# Editing a minibinder against a response regulator receiver protein

The target was a response regulator receiver protein from Magnetococcales.

Target sequence: MATVLIIDDDMAVRELLRQILEDDGHDVTEASDGLEGVRSYQERQTDIIITDMLMPEKDGVEVIMELREFAPTARIIAISGGGRGLDAHFNLRVAEDFGAITTLAKPFTRNEVLAAVQSLLEIV

Starting binder: MEKPKTLEEALELLKYIDENNIPPRQVALYFYWAYMKIAEKVDDEELLEDLQINHLFFAPRAKGKKAEGITEEEARKRFNKIVEKLKKYIAAQ

Modelled complex:
Amino acid sequence: MATVLIIDDDMAVRELLRQILEDDGHDVTEASDGLEGVRSYQERQTDIIITDMLMPEKDGVEVIMELREFAPTARIIAISGGGRGLDAHFNLRVAEDFGAITTLAKPFTRNEVLAAVQSLLEIV
Amino acid sequence: MEKPKTLEEALELLKYIDENNIPPRQVALYFYWAYMKIAEKVDDEELLEDLQINHLFFAPRAKGKKAEGITEEEARKRFNKIVEKLKKYIAAQ
């Protein structure tokens, strides 16, 4: 299937994503913050990166920007939650402007995660 | 510039974007940083919506209805409204 890096500071979200992806036969690597995520990708490039937008210190925009600079073909899914005062559609638009290929709103379903991953795998 | 830590720094960052000719990707990054700090500190849906609308006007790829239906004068008025609201929130801290 595919190798996937998950970057999210929320352990519950990482665990849920890992479970969904591993159950579908994907190989998963996790990072608990944006700095760890960028380093992990540099050490072992994965087929897909899933990054949260709202993270302390290094946020998803910074992650996307850095990945695009040294890995312009990286396949990035941005995840955004609707929080107080934060509009999921706005965050998704921002992620796309910085280079995310597709986006995924929180809360998400198993089928939405797998569809997003499959759509990126179909891009040659 | 650095990520803003206070509402005042977020306001200063917005003014910096507006008053300077900086690269489009940098504008988008700084605006997003200011937006995130304001959203963290303020519970005002109208203010946050106004910020989102103005972000679209300043974005590097502003196209479609926004470009056709939004004038520079409208964006300037909305920006001034944003600034005045932020000043009130800053003064209330």

All structures and outcomes were computed rather than measured, each effect coming from a comparison of predicted interfaces.

## Trial 1: L48A

L48A, in helix 3 of the binder, was expected to leave affinity for the target about intact. The leucine had rested against G85 in a target loop. Alanine made no lasting contact, while binder A59 picked up one with target D97. Either the leucine contributed little or the new contact offset its loss. The starting design remained the parent, the best design so far.

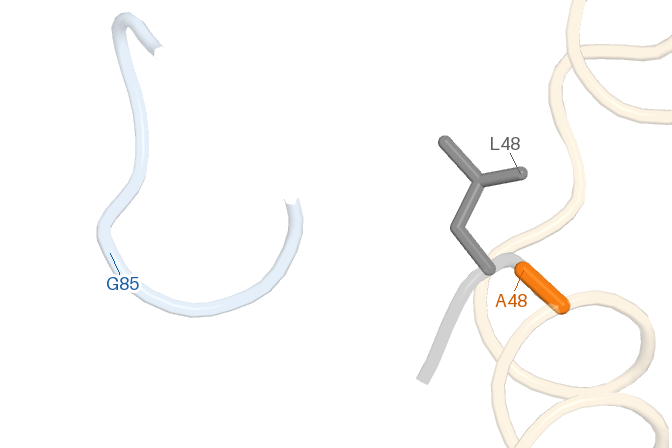
Binder edit L48A beside target G85, with the old side chain in gray, the new one in orange and the target residue in blue. Throughout, dashed lines are the polar contacts of just the one model drawn; a bond that most other predictions lack is treated as absent in the text.

## Trial 2: Q52M

Of the parent and the Q52M variant, the better predicted binder was the parent. Binder Q52, on helix 3, had lain against target F90. Methionine would ordinarily suit an aromatic neighbor, yet the variant could not be placed reliably on the target. The glutamine's polar tip may have mattered, though its contacts did not show how.

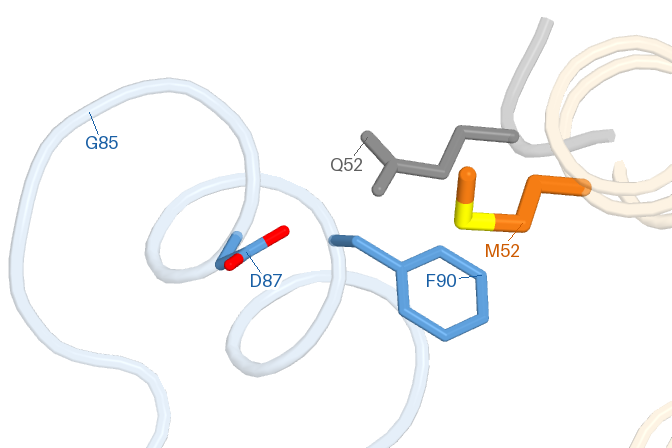
Binder edit Q52M with target G85, D87 and F90.

## Trial 3: M36W

The computed effect of M36W on binding, judged against the parent, was a reduction. Binder M36, on helix 2, had only grazed target loop residues L54 and D59. With tryptophan, the arrangement of the complex became uncertain, suggesting that a rigid double ring did not fit where a flexible chain had.

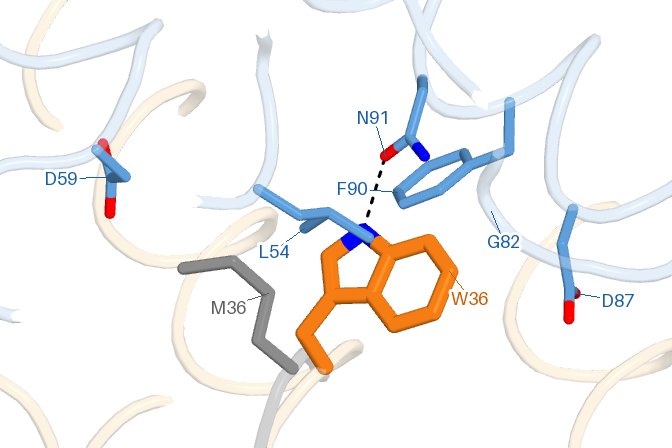
Binder edit M36W among target L54, D59, G82, D87, F90 and N91.

## Trial 4: R25M

Our calculations indicated that R25M disfavored complex formation. Binder R25, on helix 2, had leaned on target F98, and the methionine variant had no well-defined binding mode. Arginine can offer an aromatic ring both an aliphatic stem and a flat, positively charged head, so keeping only the nonpolar character was perhaps not enough.

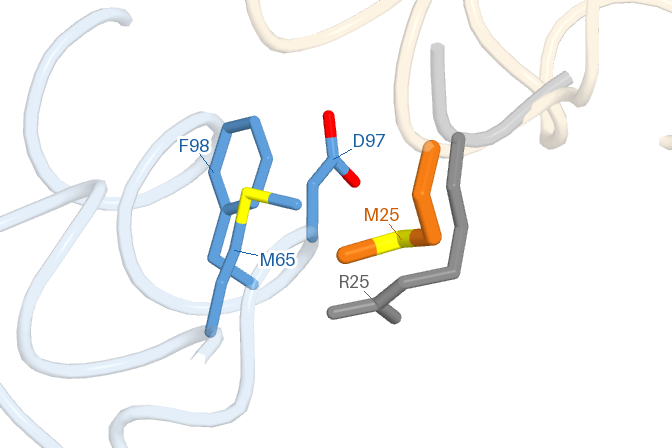
Binder edit R25M with target M65, D97 and F98.

## Trial 5: L29W

L29W was expected to lower affinity for the target. Binder L29, on helix 2, had nestled against V61 and M65, a hydrophobic patch on a target helix. Tryptophan was also hydrophobic, but gave no dependable model of the complex. It was probably too large for the space between the helices.

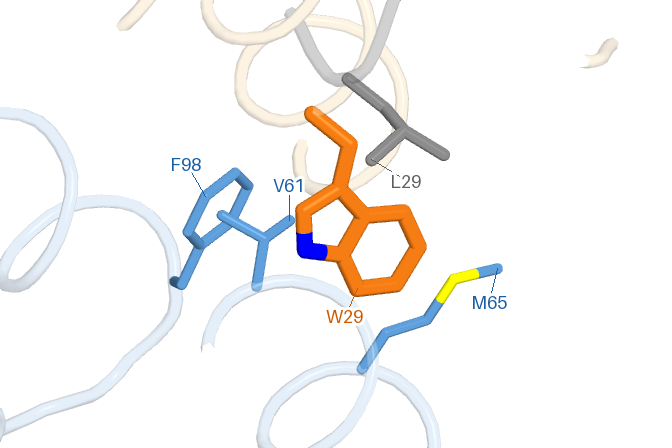
Binder edit L29W with target V61, M65 and F98.

## Trial 6: L29E

Between the parent and the L29E variant, the predictions favored the parent as the binder. The leucine's contacts with target V61 and M65 gave way to an uncertain placement. A likely reason was the cost of stripping water from a carboxylate to bury it against nonpolar side chains, possibly compounded by the like charge of nearby target E62.

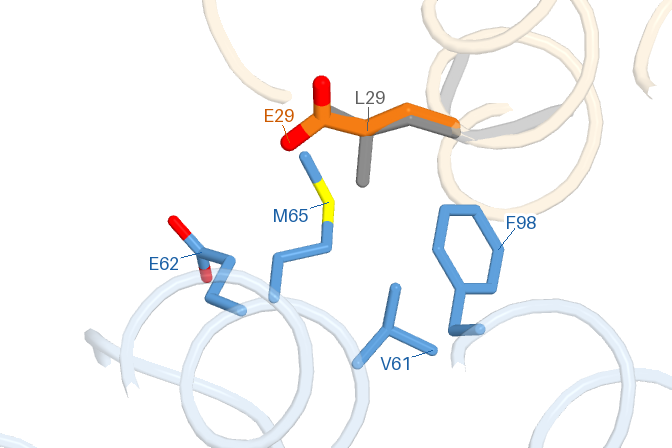
Binder edit L29E, laid onto the parent's pose, with target V61, E62, M65 and F98.

## Trial 7: L29I

Judged against the parent, L29I reduced predicted binding. Even this isomer of leucine yielded no trustworthy fit against target V61 and M65. Isoleucine branches closer to the backbone and distributes the same volume differently. Together with tryptophan and glutamate, it suggested that the patch required leucine's shape as well as its hydrophobicity.

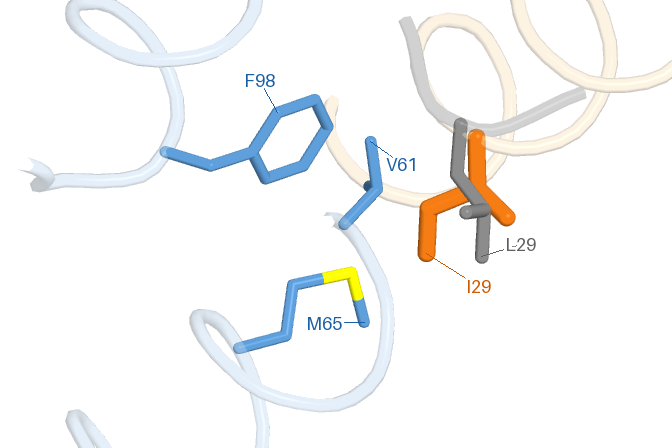
Binder edit L29I with target V61, M65 and F98.

## Trial 8: L56Y

In our calculations, L56Y worked against complex formation. Binder L56, on helix 3, had sat against target R93. Tyrosine can stack on arginine, but the variant's position was too uncertain to show any such pairing. The ring may have been too bulky here, and it brought no charge to complement the arginine.

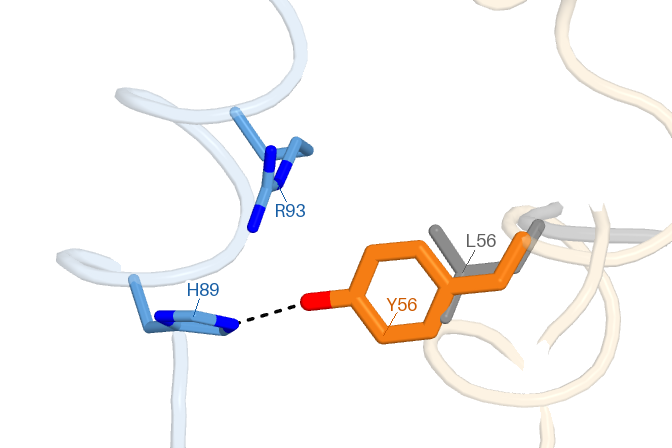
Binder edit L56Y with target H89 and R93.

## Trial 9: Q52W

Q52W was predicted to weaken affinity, leaving the starting design as the parent. Where glutamine had met target F90, tryptophan produced no convincing complex. Both a flexible and an aromatic hydrophobic replacement had now fared worse, which hinted that this position preferred a modest polar side chain despite its nonpolar partner.

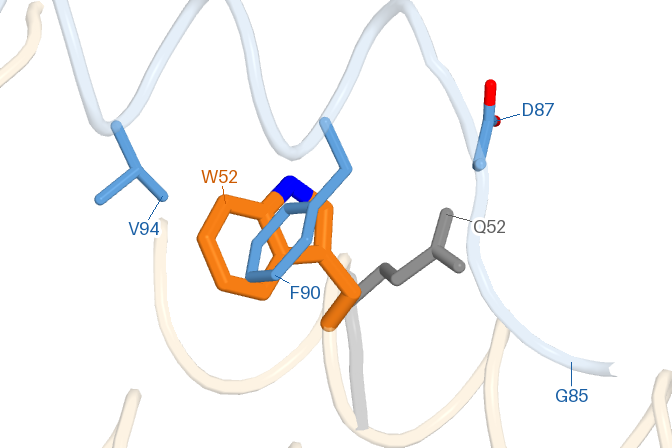
Binder edit Q52W, laid onto the parent's pose, with target G85, D87, F90 and V94.

## Trial 10: L14F

Of the parent and the L14F variant, the better predicted binder was the variant, which became the new parent. Neither leucine nor phenylalanine at this helix 1 position made a persistent contact with the target, although binder A59 gained one with target D97. That contact had also appeared with L48A without a net benefit, so it hardly explained the result. The larger ring may have improved the binder's own packing.

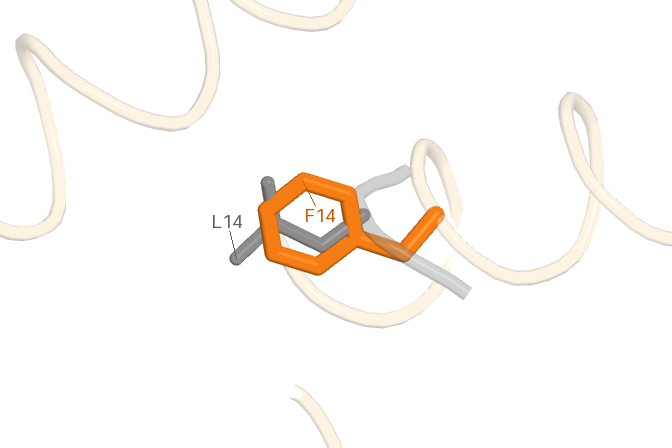
Binder edit L14F, with no target residue close enough to be drawn.

## Trial 11: H55Y

The modelled effect of H55Y on binding was an improvement over the parent, and the edit was kept alongside L14F. Binder H55, on helix 3, had contacted target F90 and V94. Tyrosine retained both and reached farther along the same target helix to touch D97 and hydrogen-bond with it, while binder A59 lost its contact there. The phenol seemed well matched to this surface, with a ring for the hydrophobic patch and a hydroxyl for the acid at its edge.

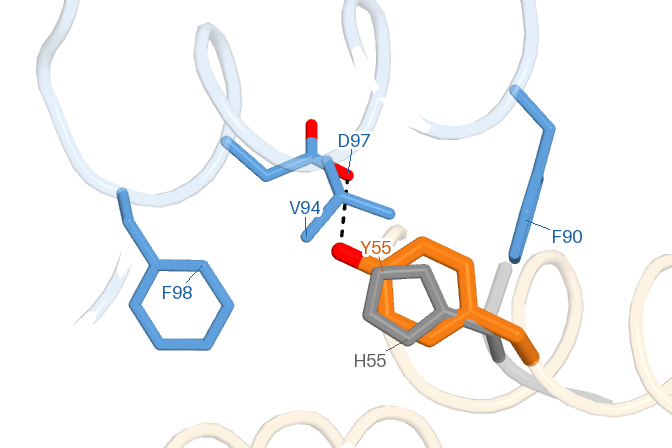
Binder edit H55Y with target F90, V94, D97 and F98.

## Trial 12: M36R

Our calculations indicated that M36R was roughly neutral toward complex formation, and it was not kept. Methionine had only brushed target L54, D59 and L86, whereas arginine settled against L54 and D59 and formed a salt bridge with the latter. A flexible chain apparently fitted where tryptophan had not, but the ion pair may only have repaid the cost of desolvating its charges.

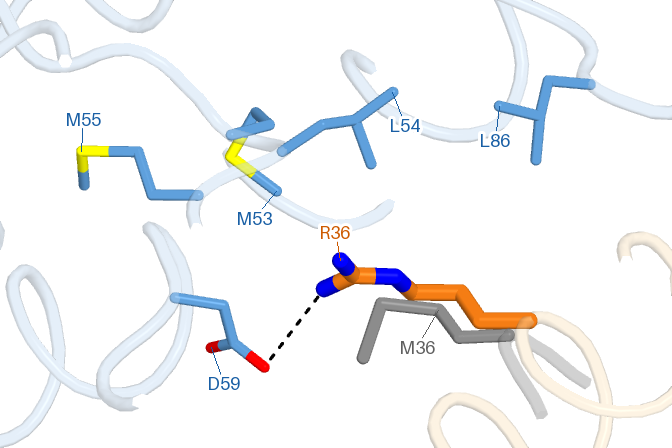
Binder edit M36R among target M53, L54, M55, D59 and L86.

## Trial 13: E40Q

E40Q was expected to leave affinity much as it was, so the parent stood. Binder E40, on helix 2, had made marginal contact with target loop residue R84, and glutamine formed a backbone hydrogen bond with it. Such a bond needs no charged side chain, and it probably added little where water could serve equally well.

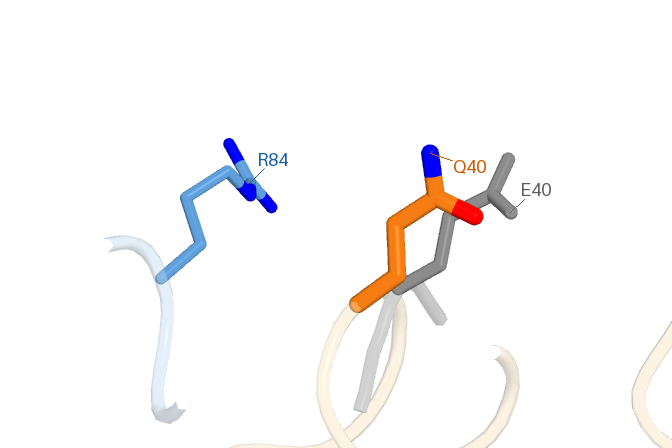
Binder edit E40Q beside target R84.

## Trial 14: Y55W

Neither the parent nor the Y55W variant was clearly the better predicted binder, and tyrosine stayed. Tryptophan preserved the contacts with target F90, V94 and D97, including the hydrogen bond, and added F98. Around it, binder A28 gained contact with target F98, and binder A59 and A62 with target D97. However, binder R25 and L29 lost target F98, and binder Y32 no longer lay against target N91. The larger ring appeared to redistribute the packing without a net gain.

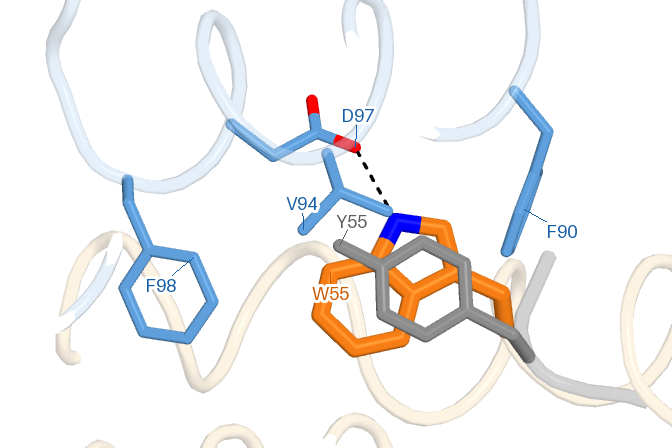
Binder edit Y55W with target F90, V94, D97 and F98.

## Trial 15: L56D

Relative to the parent, L56D improved computed binding and was carried forward. Leucine had merely rested against target R93, but aspartate formed a salt bridge with it, and binder Y32 gained a contact with target M53. Given the earlier result with tyrosine, a short side chain of complementary charge seemed to suit this arginine better than a broad uncharged one.

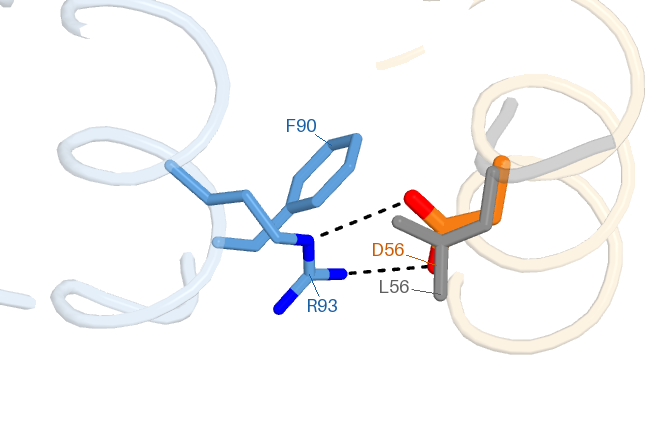
Binder edit L56D with target F90 and R93.

## Trial 16: P60A

Our calculations indicated that P60A favored complex formation, and the variant became the parent. Neither residue at binder position 60 engaged the target consistently, so the contacts offered no explanation. Proline lacks the amide hydrogen needed for helical hydrogen bonding, and alanine may have regularized helix 3, which carried binder Y55 and D56.

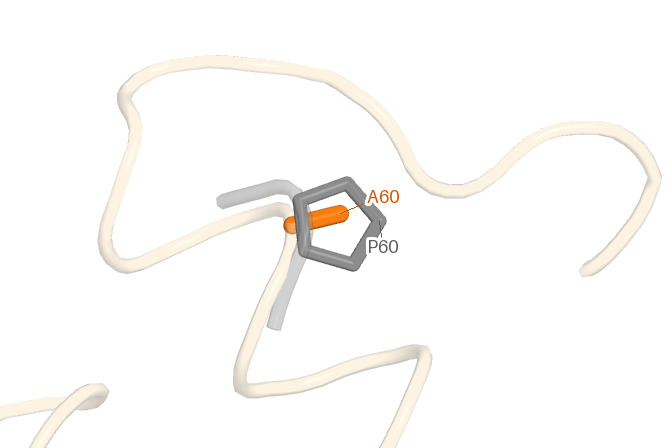
Binder edit P60A, with no target residue near enough to be drawn.

## Trial 17: L48A

L48A, made this time in the updated parent, was again expected to leave affinity about intact, and it was not adopted. Leucine's contact with target G85 dwindled to a glancing one with alanine. The same outcome in two backgrounds suggested that this contact carried little weight.

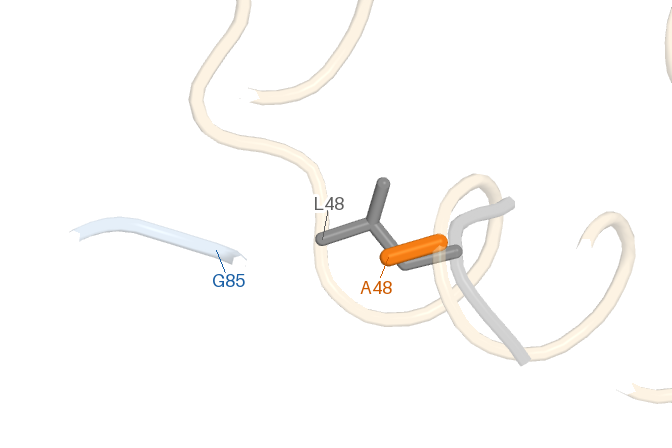
Binder edit L48A beside target G85.

## The final design: L14F, H55Y, L56D and P60A

The best design combined L14F, H55Y, L56D and P60A. It was predicted to be a far better binder than the starting design, and its interface was modelled with confidence.

Final binder: MEKPKTLEEALELFKYIDENNIPPRQVALYFYWAYMKIAEKVDDEELLEDLQINYDFFAARAKGKKAEGITEEEARKRFNKIVEKLKKYIAAQ

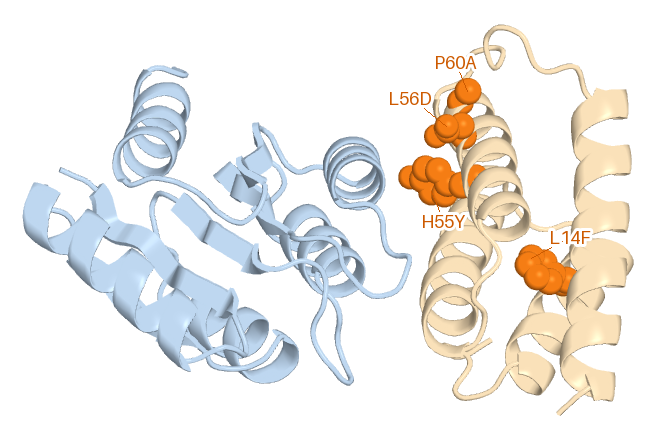
The whole final complex, with the target in pale blue, the binder in pale orange and the side chains that differ from the start as orange spheres.

## What this target wanted from a binder

The predictions favored two binder helices covering the target's hydrophobic surface of V61, M65, F90, V94 and F98. On binder helix 2, they preferred arginine at 25 and specifically leucine at 29. On helix 3, they preferred glutamine at 52, a hydrogen-bonding aromatic at 55 long enough to reach target D97 (tyrosine or tryptophan), and a short acid at 56 facing target R93.

Other residues contributed to the final interface but were never edited, so their requirements remained untested. Binder Y32 lay on the hydrophobic surface and hydrogen-bonded to target N91, and binder Y35 met target L86 and F90. Binder K3 formed salt bridges with target D59 and E62, as did binder K63 with target D97.

The predictions disfavored added bulk, negative charge or altered branching at binder position 29, methionine at 25, hydrophobic replacements at 52, and large rings at 36 or 56. They were largely indifferent to extra polar contacts at 36 and 40 and to trimming 48. They also favored phenylalanine at 14 and alanine over proline at 60, neither in steady contact with the target, which suggested that the fold supporting the interface deserved attention too.